# Fitting an antibody Fv to the loops of a bacterial PAAR domain-containing protein

How do you grip a surface made mostly of loops, rich in proline and glycine? This site on a bacterial PAAR domain-containing protein mixes nonpolar side chains with exposed backbone and a few charges. A binder has to cover the greasy parts without leaving polar groups buried and unpaired.

Target sequence: MPGTVLHTGTIASCPHGGILTVVKTTSPRVSVSYMPVAVLTDQGLVAGCAFTLPDGKPQPCVTTRWIAAATRIRVNGQPVLINPVTALCLSAEQIPGGPPIIAASQSRVMGT

Starting Fv: VH: QVQLQQSGPDVVRPGVSVKISCKGSGYTFTDYYMHWVKQSHAKSLEWIGVIRPSKGKTKYNQKFKGKAAITVDKSSSTAYLELARLTSEDSAIYYCASEDYRYGDVYWGQGTSVTVSS VL: DIVLTQSPATLSVTPGDSVSLSCRASQTVHKKLHWYQQKSHESPRLLIKYALMLASGIPSRFSGSGSGTDFTLSINSVETEDFGMYFCQQNGRNPYTFGAGTKLELK

Predicted starting complex, target first:
Amino acid sequence: MPGTVLHTGTIASCPHGGILTVVKTTSPRVSVSYMPVAVLTDQGLVAGCAFTLPDGKPQPCVTTRWIAAATRIRVNGQPVLINPVTALCLSAEQIPGGPPIIAASQSRVMGT
Amino acid sequence: QVQLQQSGPDVVRPGVSVKISCKGSGYTFTDYYMHWVKQSHAKSLEWIGVIRPSKGKTKYNQKFKGKAAITVDKSSSTAYLELARLTSEDSAIYYCASEDYRYGDVYWGQGTSVTVSS
Amino acid sequence: DIVLTQSPATLSVTPGDSVSLSCRASQTVHKKLHWYQQKSHESPRLLIKYALMLASGIPSRFSGSGSGTDFTLSINSVETEDFGMYFCQQNGRNPYTFGAGTKLELK
């Protein structure tokens, strides 16, 4: 499936206004020309989410779970993350709070 | 496939109560929030409240406290809306709506018409 | 309560026209603004979730934009099946609220 490659500079949020940042979980030894490419094992962190469930219980998003990645493109042996992404924003209790929202046209395709 | 089947229309006298049912199927009933929404005219939608079926916890729009009571029967996957002391202002179509808050998906019942006539 | 103000109240168009419908919230709802279509004698149908995301099965001529307090639903090249009522709805704060709707009708 073709798609736009995600990277550490990708602008994204949770559905509730929290800012999503892609953070490399391994130290990158080689940068692709602009920004390190995001891979399946990288961490998505969400800051500033104030989501409250319909019944009043606070349940802010804090991380992401990446569900699908590229099948043919790998960096450091790991599948690359592609938009449209299959993923969930999660609370500290690992409960989904909706999908991440990726800013259109901000990602670069970093390879073939 | 999520489906919500509501009870049929009611025509009632002022001052009585009515209880509307909404049976959910095609999903895990206790994982979704069940909302009730009033539509008095084709344009006017008002949120009544919500229940979390797994815990029975409710939250109401303040406008409907004392008017509406939301309950569930988990064993039959059915939510209920009870409306008390009906007046002509309660004549409307009442919808149940099941929300998967995790993905933002919302599924609606077909609506139940309540007509309060003297 | 968060008031959602929709404009215009009625929009008369010819099929093929492109249109934009406005929804303004009295306080920020971030991205927790959703758009529904309701045709005569039908239940509301989710079109756009979280301000921007096309709901499953919705044609790509529909799109949403905005964040915070100002939101827009756009329909590129209106088709005859698009006539009906359009509501915005917020679930950023309780109670959930709806706009009064915009009627899209044939000119």

Numbering runs sequentially along each chain rather than following an antibody scheme. Binder residues are marked VH or VL. Nothing here was assayed: the structures and all effects on binding are model predictions.

At the start, VH CDR1 and CDR2 meet target P54 and D55, while VH CDR3 reaches target F51, L53, L88 and P96. VL CDR1 and CDR2 cover the area around target P15 and P99. Each step is built on, and compared with, the current lead.

## 1. VH H35→M / VH K59→H / VL H30→T

Predicted affinity decreases, so the starting Fv remains the lead. In it, VH H35 grazes target P54, VH K59 lies against target D55, and VL H30 covers target H16 and G17. The variant cannot be placed reliably. Removing a positive charge beside an aspartate may hurt, but that swap is not tested alone.

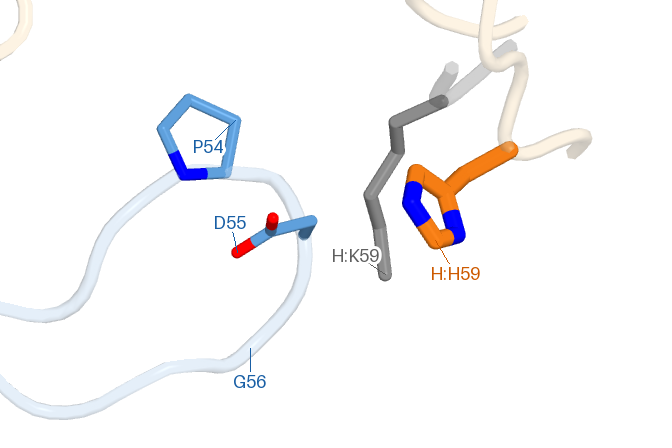
VH K59→H beside target P54, D55 and G56, with the old side chain gray, the new one orange and the target residues blue. Here and below, any dashes link polar atoms that lie close in one sampled model; some don't hold up in repeat predictions, and the text doesn't count them.

## 2. VL K31→H / VL N94→T

This pair is predicted to boost binding, and both swaps carry forward. VL H31 keeps the lysine's contact with target I101 and adds packing and a backbone-to-backbone hydrogen bond with target P15. VL T94 loses the asparagine's hydrogen bond to the target P54 backbone and only brushes that residue. A closer fit around P15 plausibly outweighs the loss. Since the new bond uses main-chain atoms, histidine could only encourage it indirectly.

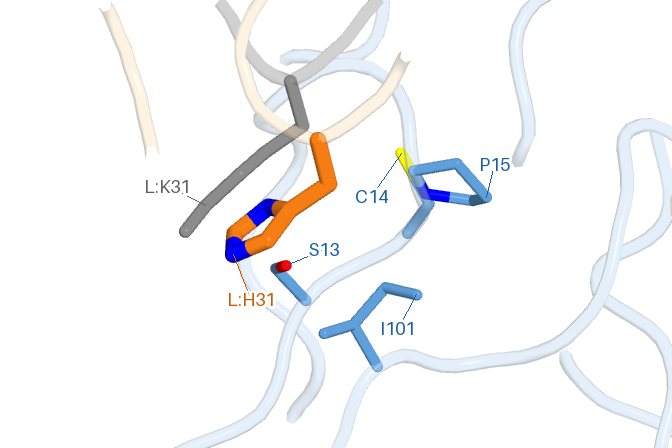
VL K31→H with target S13, C14, P15 and I101.

## 3. VH Y33→M / VH R102→Y

Predicted affinity decreases sharply, and the current lead stays. There, VH Y33 rests on target P54 and D55, and VH R102 on target P96. The swaps disturb both proline contacts at once, and with no dependable pose for the variant, their effects cannot be separated.

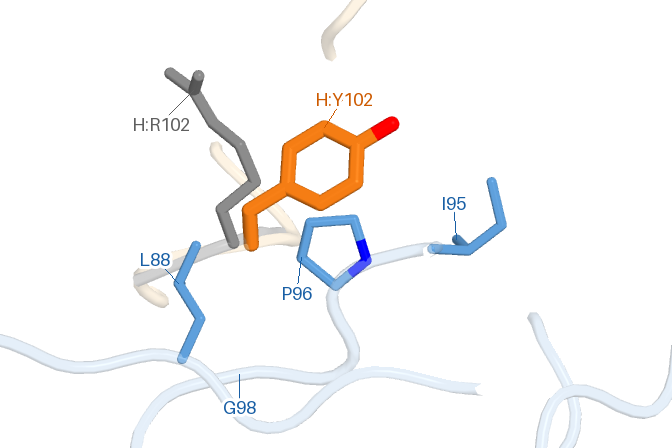
VH R102→Y with target L88, I95, P96 and G98.

## 4. VH Y101→D / VH R102→F

These swaps are predicted to destabilize the complex and are dropped. VH Y101 lies against target L53 and I95, whereas aspartate only skims target P96. VH residue 102 moves from target P96 to I67 and L88. VL Y50 gains target G98, but VH Y33 loses target D55 and VH Y103 loses target L88. A short, charged side chain is probably a poor substitute for a ring on this nonpolar patch.

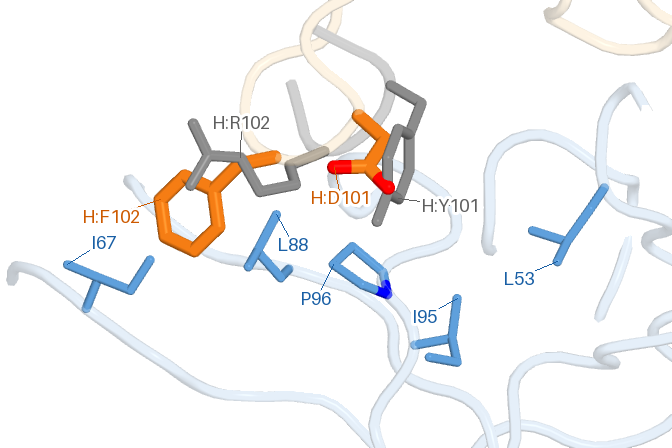
VH Y101→D / VH R102→F among target L53, I67, L88, I95 and P96.

## 5. VH R52→K / VH K57→N / VL H31→V

The combination is predicted to diminish binding greatly, so none of it is kept. In the current lead, VH R52 lightly touches target L53 and D55, VH K57 contacts D55, and VL H31 holds target P15 and I101. No trustworthy pose emerges. Less positive charge near D55 and a poorer fit at P15 are both possible causes.

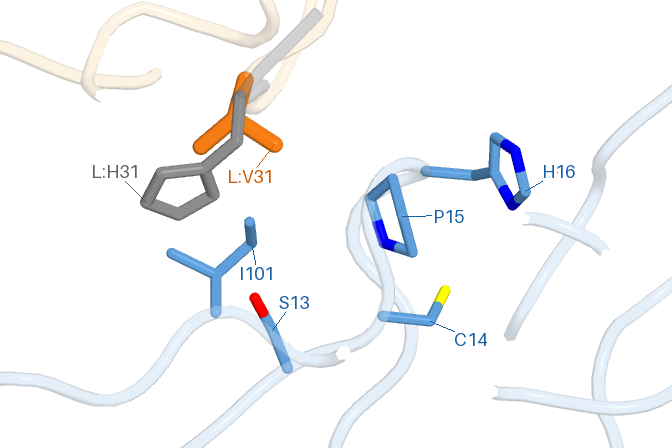
VL H31→V near target P15, H16 and I101.

## 6. VH Y33→F / VL Y50→F

Predicted affinity increases, making this the current lead. Each swap removes a hydroxyl and keeps the ring. VH F33 retains target P54 and D55 and adds L53, while VL F50 stays on target P15 and P99.

Elsewhere, VH H35 settles against target P54, VH Y101 reaches target F51, and the VH R102 backbone hydrogen-bonds to that of target G98. A like-charge approach between VH K55 and target K57 also disappears. Aromatic faces suit proline rings, and the hydroxyls appear dispensable, though either swap could account for the gain.

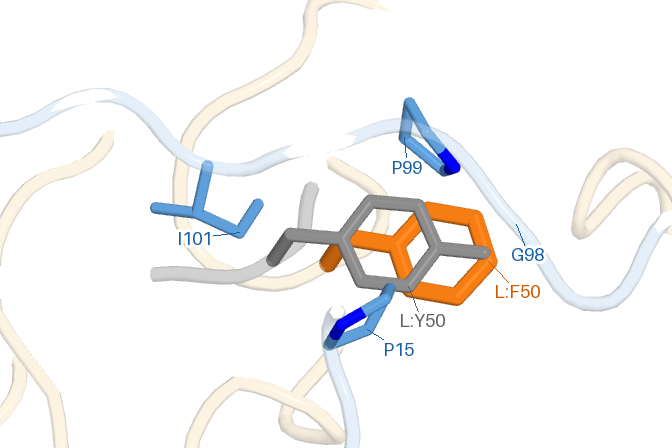
VL Y50→F with target P15, G98, P99 and I101.

## 7. VH Y101→F / VH Y103→R / VL Y96→A

A large decrease in predicted affinity rules this set out. The lead's tyrosines all cover nonpolar target residues: VH Y101 sits on F51 and L53, VH Y103 on L88, and VL Y96 on P54. The variant's placement is uncertain. Putting a charge beside leucine or taking a ring off proline could be costly, so this says little about phenylalanine at VH 101.

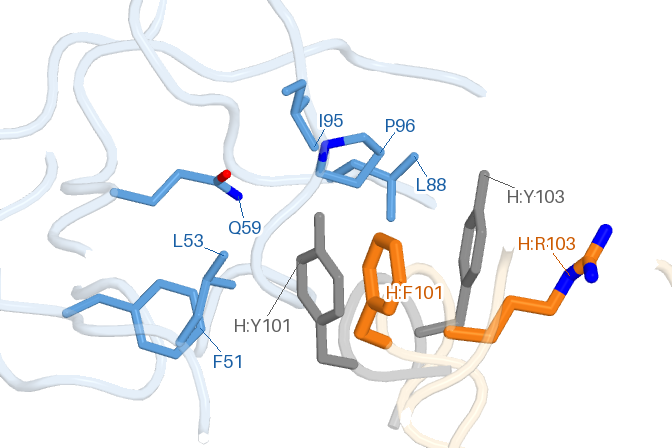
VH Y101→F / VH Y103→R, overlaid on the earlier design's pose, near target F51, L53, Q59 and L88.

## 8. VH Y101→D / VH R102→Y / VL F50→L

Together these are predicted to diminish binding, and the lead is unchanged. VH D101 gives up target F51 and L53 and takes over the backbone hydrogen bond to target G98 from its neighbor. VH Y102 keeps target P96 but loses I95, while VL L50 still meets target P15 and P99.

VL H30 gains a hydrogen bond to the target H16 backbone, and VL T94 closes on target P54. As in step 4, uncovering the nonpolar patch under VH 101 is a likely cost.

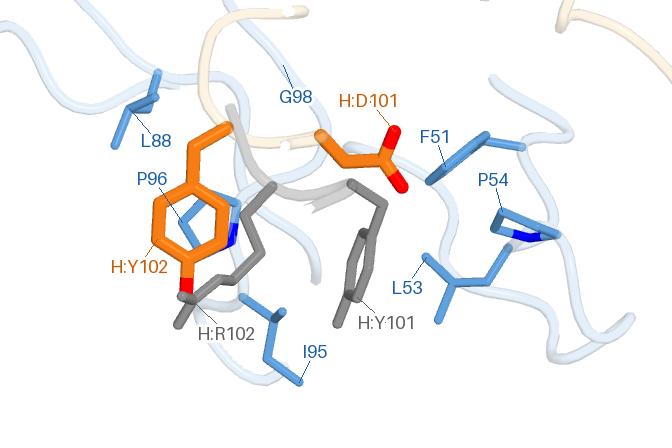
VH Y101→D / VH R102→Y with target F51, L53, I95, P96 and G98.

## 9. VH K57→R / VL A55→S / VL G92→L

This set is predicted to stabilize the complex and becomes the current lead. VH R57 keeps the lysine's packing against target D55 and adds a salt bridge to it. Neither VL position has a steady target contact before or after. Arginine's broad guanidinium group pairs well with a carboxylate, which is the simplest explanation, although indirect help from the VL swaps remains possible.

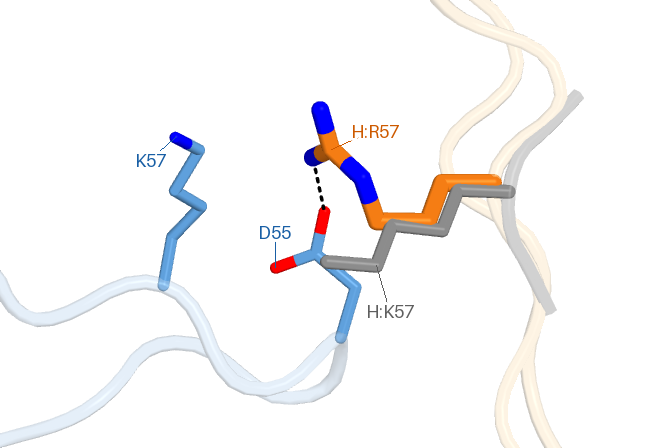
VH K57→R beside target D55 and K57.

## 10. VH R52→Y / VH Y101→P / VL K32→V

Predicted affinity falls steeply, and the swaps are discarded. In the current lead, VH R52 also forms a salt bridge with target D55, which tyrosine hardly reaches. Proline at VH 101 abandons target F51, L53 and I95 and a hydrogen bond to Q59, making only glancing contact with target P96 through G98. VH R102 loses target I95 and its backbone bond to G98.

VL V32 preserves the contacts with target P15 and H16, and VL L92 picks up H16, so the damage probably lies in VH.

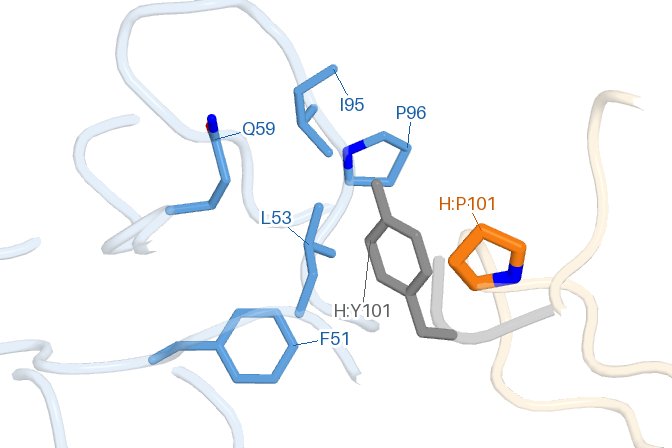
VH Y101→P with target F51, L53, Q59, I95 and P96.

## 11. VH R57→K / VH R102→H / VL H31→E

These changes are predicted to destabilize the complex severely, so the lead stands. They replace the arginine paired with target D55, the arginine running along target I95, P96 and G98, and the histidine on target P15 and I101. The variant has no convincing pose to show which loss matters. Earlier leads carry lysine at VH 57, so that reversal alone seems an unlikely explanation.

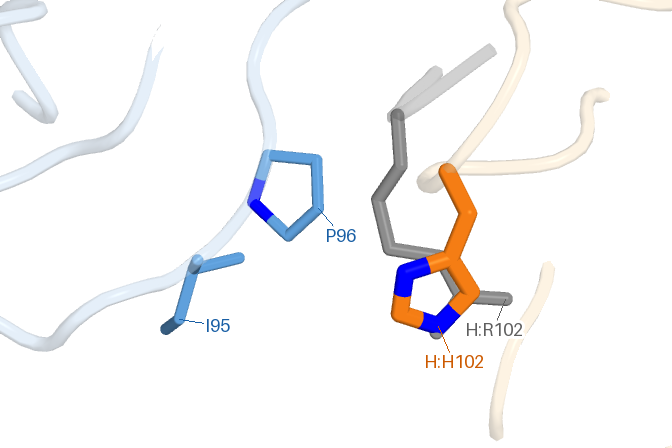
VH R102→H, overlaid on the earlier design's pose, beside target I95 and P96.

## 12. VL L33→V / VL L54→P

Predicted affinity is essentially unchanged, and the pair is not adopted. Neither position consistently touches the target with either side chain, which fits the neutral result. VL H30 gains a hydrogen bond to the target H16 backbone without any evident net benefit.

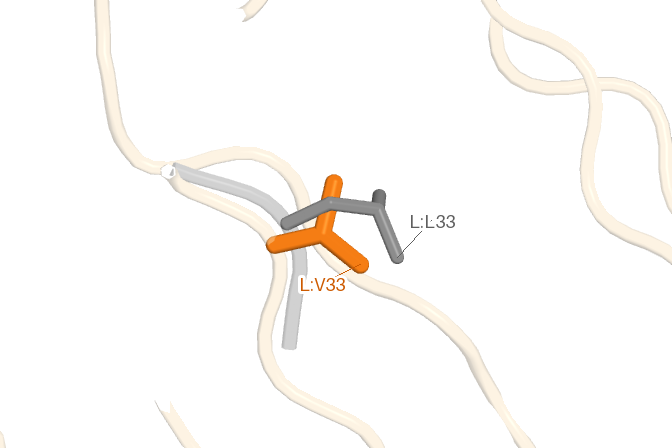
VL L33→V, with no target residue close enough to draw.

## 13. VH E99→Y / VH Y101→K

The pair is predicted to diminish binding and is left behind. VH E99 grazes target P54, and tyrosine finds no stable contact there. VH K101 keeps target L53 but loses F51, I95 and the hydrogen bond to Q59. VH R52 also loses its packing on target D55, and VH R102 lets go of target I95 and G98. Lysine's slender chain apparently replaces only part of the ring's surface.

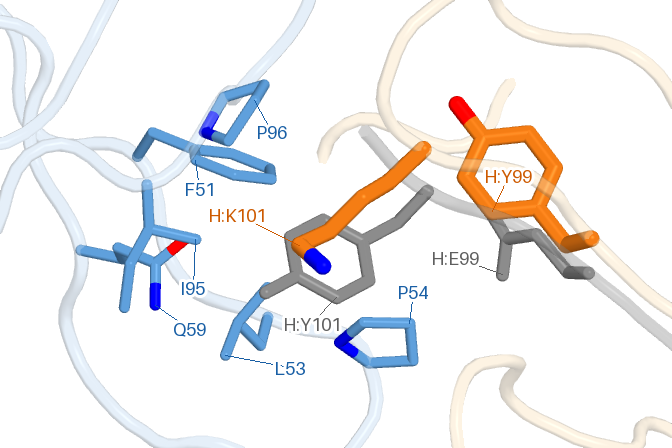
VH E99→Y / VH Y101→K near target F51, L53, P54, Q59 and I95.

## 14. VH F33→M / VL V29→A

Predicted binding holds about level, and the current lead is retained. VH M33 keeps target P54 and D55 but not L53, while VL residue 29 barely reaches target P15 either way. VH K59 loses target D55, and VH Y101 loses target F51 and Q59.

New contacts may compensate: VH R52 with target K57, VL L92 with target H16, and VL T94 with target P54. Methionine is tolerated in this background, which cautions against blaming it alone for step 3.

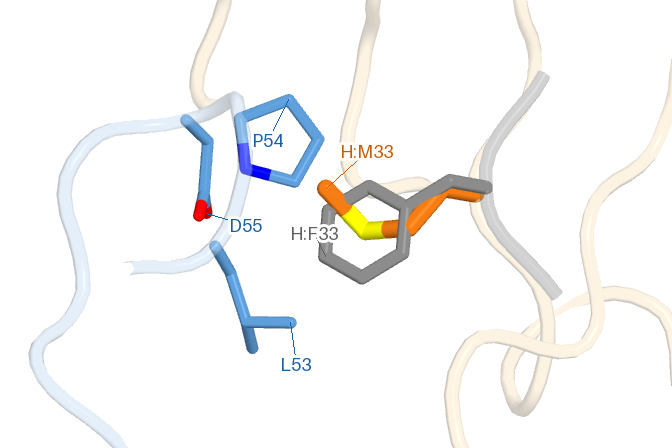
VH F33→M against target L53, P54 and D55.

## 15. VH R57→W / VL F50→V

Predicted affinity decreases substantially, and neither swap is kept. VH W57 trades the salt bridge with target D55 for packing against target K57. VL V50 still touches target P15 and P99, though with a smaller side chain. VH Y101 and R102 both lose target I95, and VL Y96 loses target P54. The missing charge pair and looser packing probably both contribute.

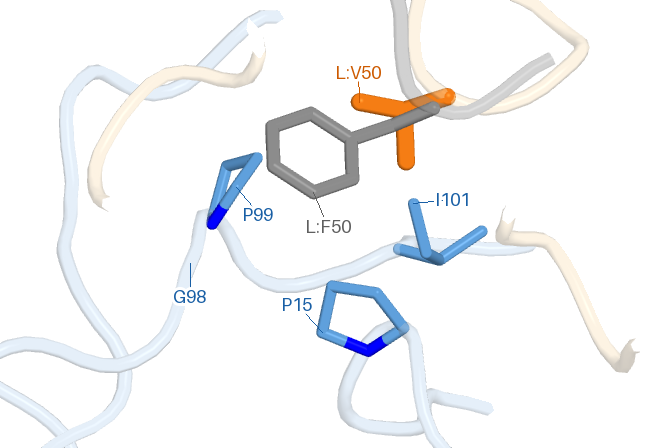
VL F50→V with target P15, G98, P99 and I101.

## The resulting design and what the target favors

The best design is the lead from step 9, carrying VH Y33→F / K57→R and VL K31→H / Y50→F / A55→S / G92→L / N94→T. Its predicted binding is far better than the starting Fv's, with moderate confidence in the modelled interface.

Final Fv: VH: QVQLQQSGPDVVRPGVSVKISCKGSGYTFTDYFMHWVKQSHAKSLEWIGVIRPSKGRTKYNQKFKGKAAITVDKSSSTAYLELARLTSEDSAIYYCASEDYRYGDVYWGQGTSVTVSS VL: DIVLTQSPATLSVTPGDSVSLSCRASQTVHHKLHWYQQKSHESPRLLIKFALMLSSGIPSRFSGSGSGTDFTLSINSVETEDFGMYFCQQNLRTPYTFGAGTKLELK

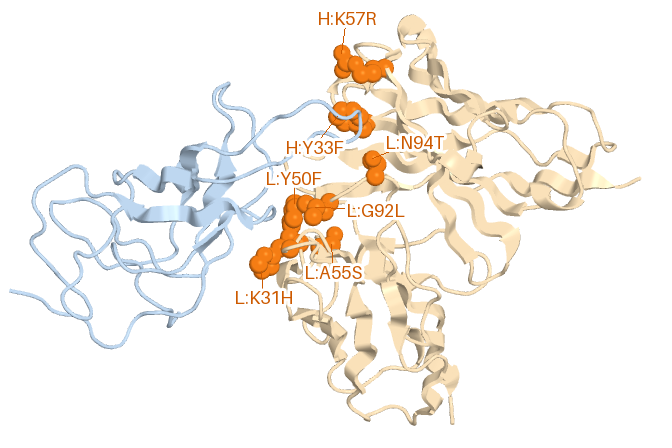
The whole final complex, with the target pale blue, the binder pale orange and side chains that differ from the start as orange spheres.

The predictions favor rings over the target's nonpolar patches. VH Y101 covers target F51, L53 and I95 while hydrogen-bonding to Q59, and VH Y103 covers target L88. VH F33 and VL Y96 meet target P54, with methionine a possible alternative at VH 33. VL F50 spans target P15 and P99, and VL H31 fits against target P15 and I101.

They also favor arginines at VH 52 and 57 to pair with target D55, and keeping VH R102 along target I95 and P96 with its backbone bonded to G98.

Because the swaps come in groups, these preferences are inferences. On that evidence, avoid charge or proline at VH 101, stripping positive charge from around target D55, and shrinking the rings at VL 50 and 96.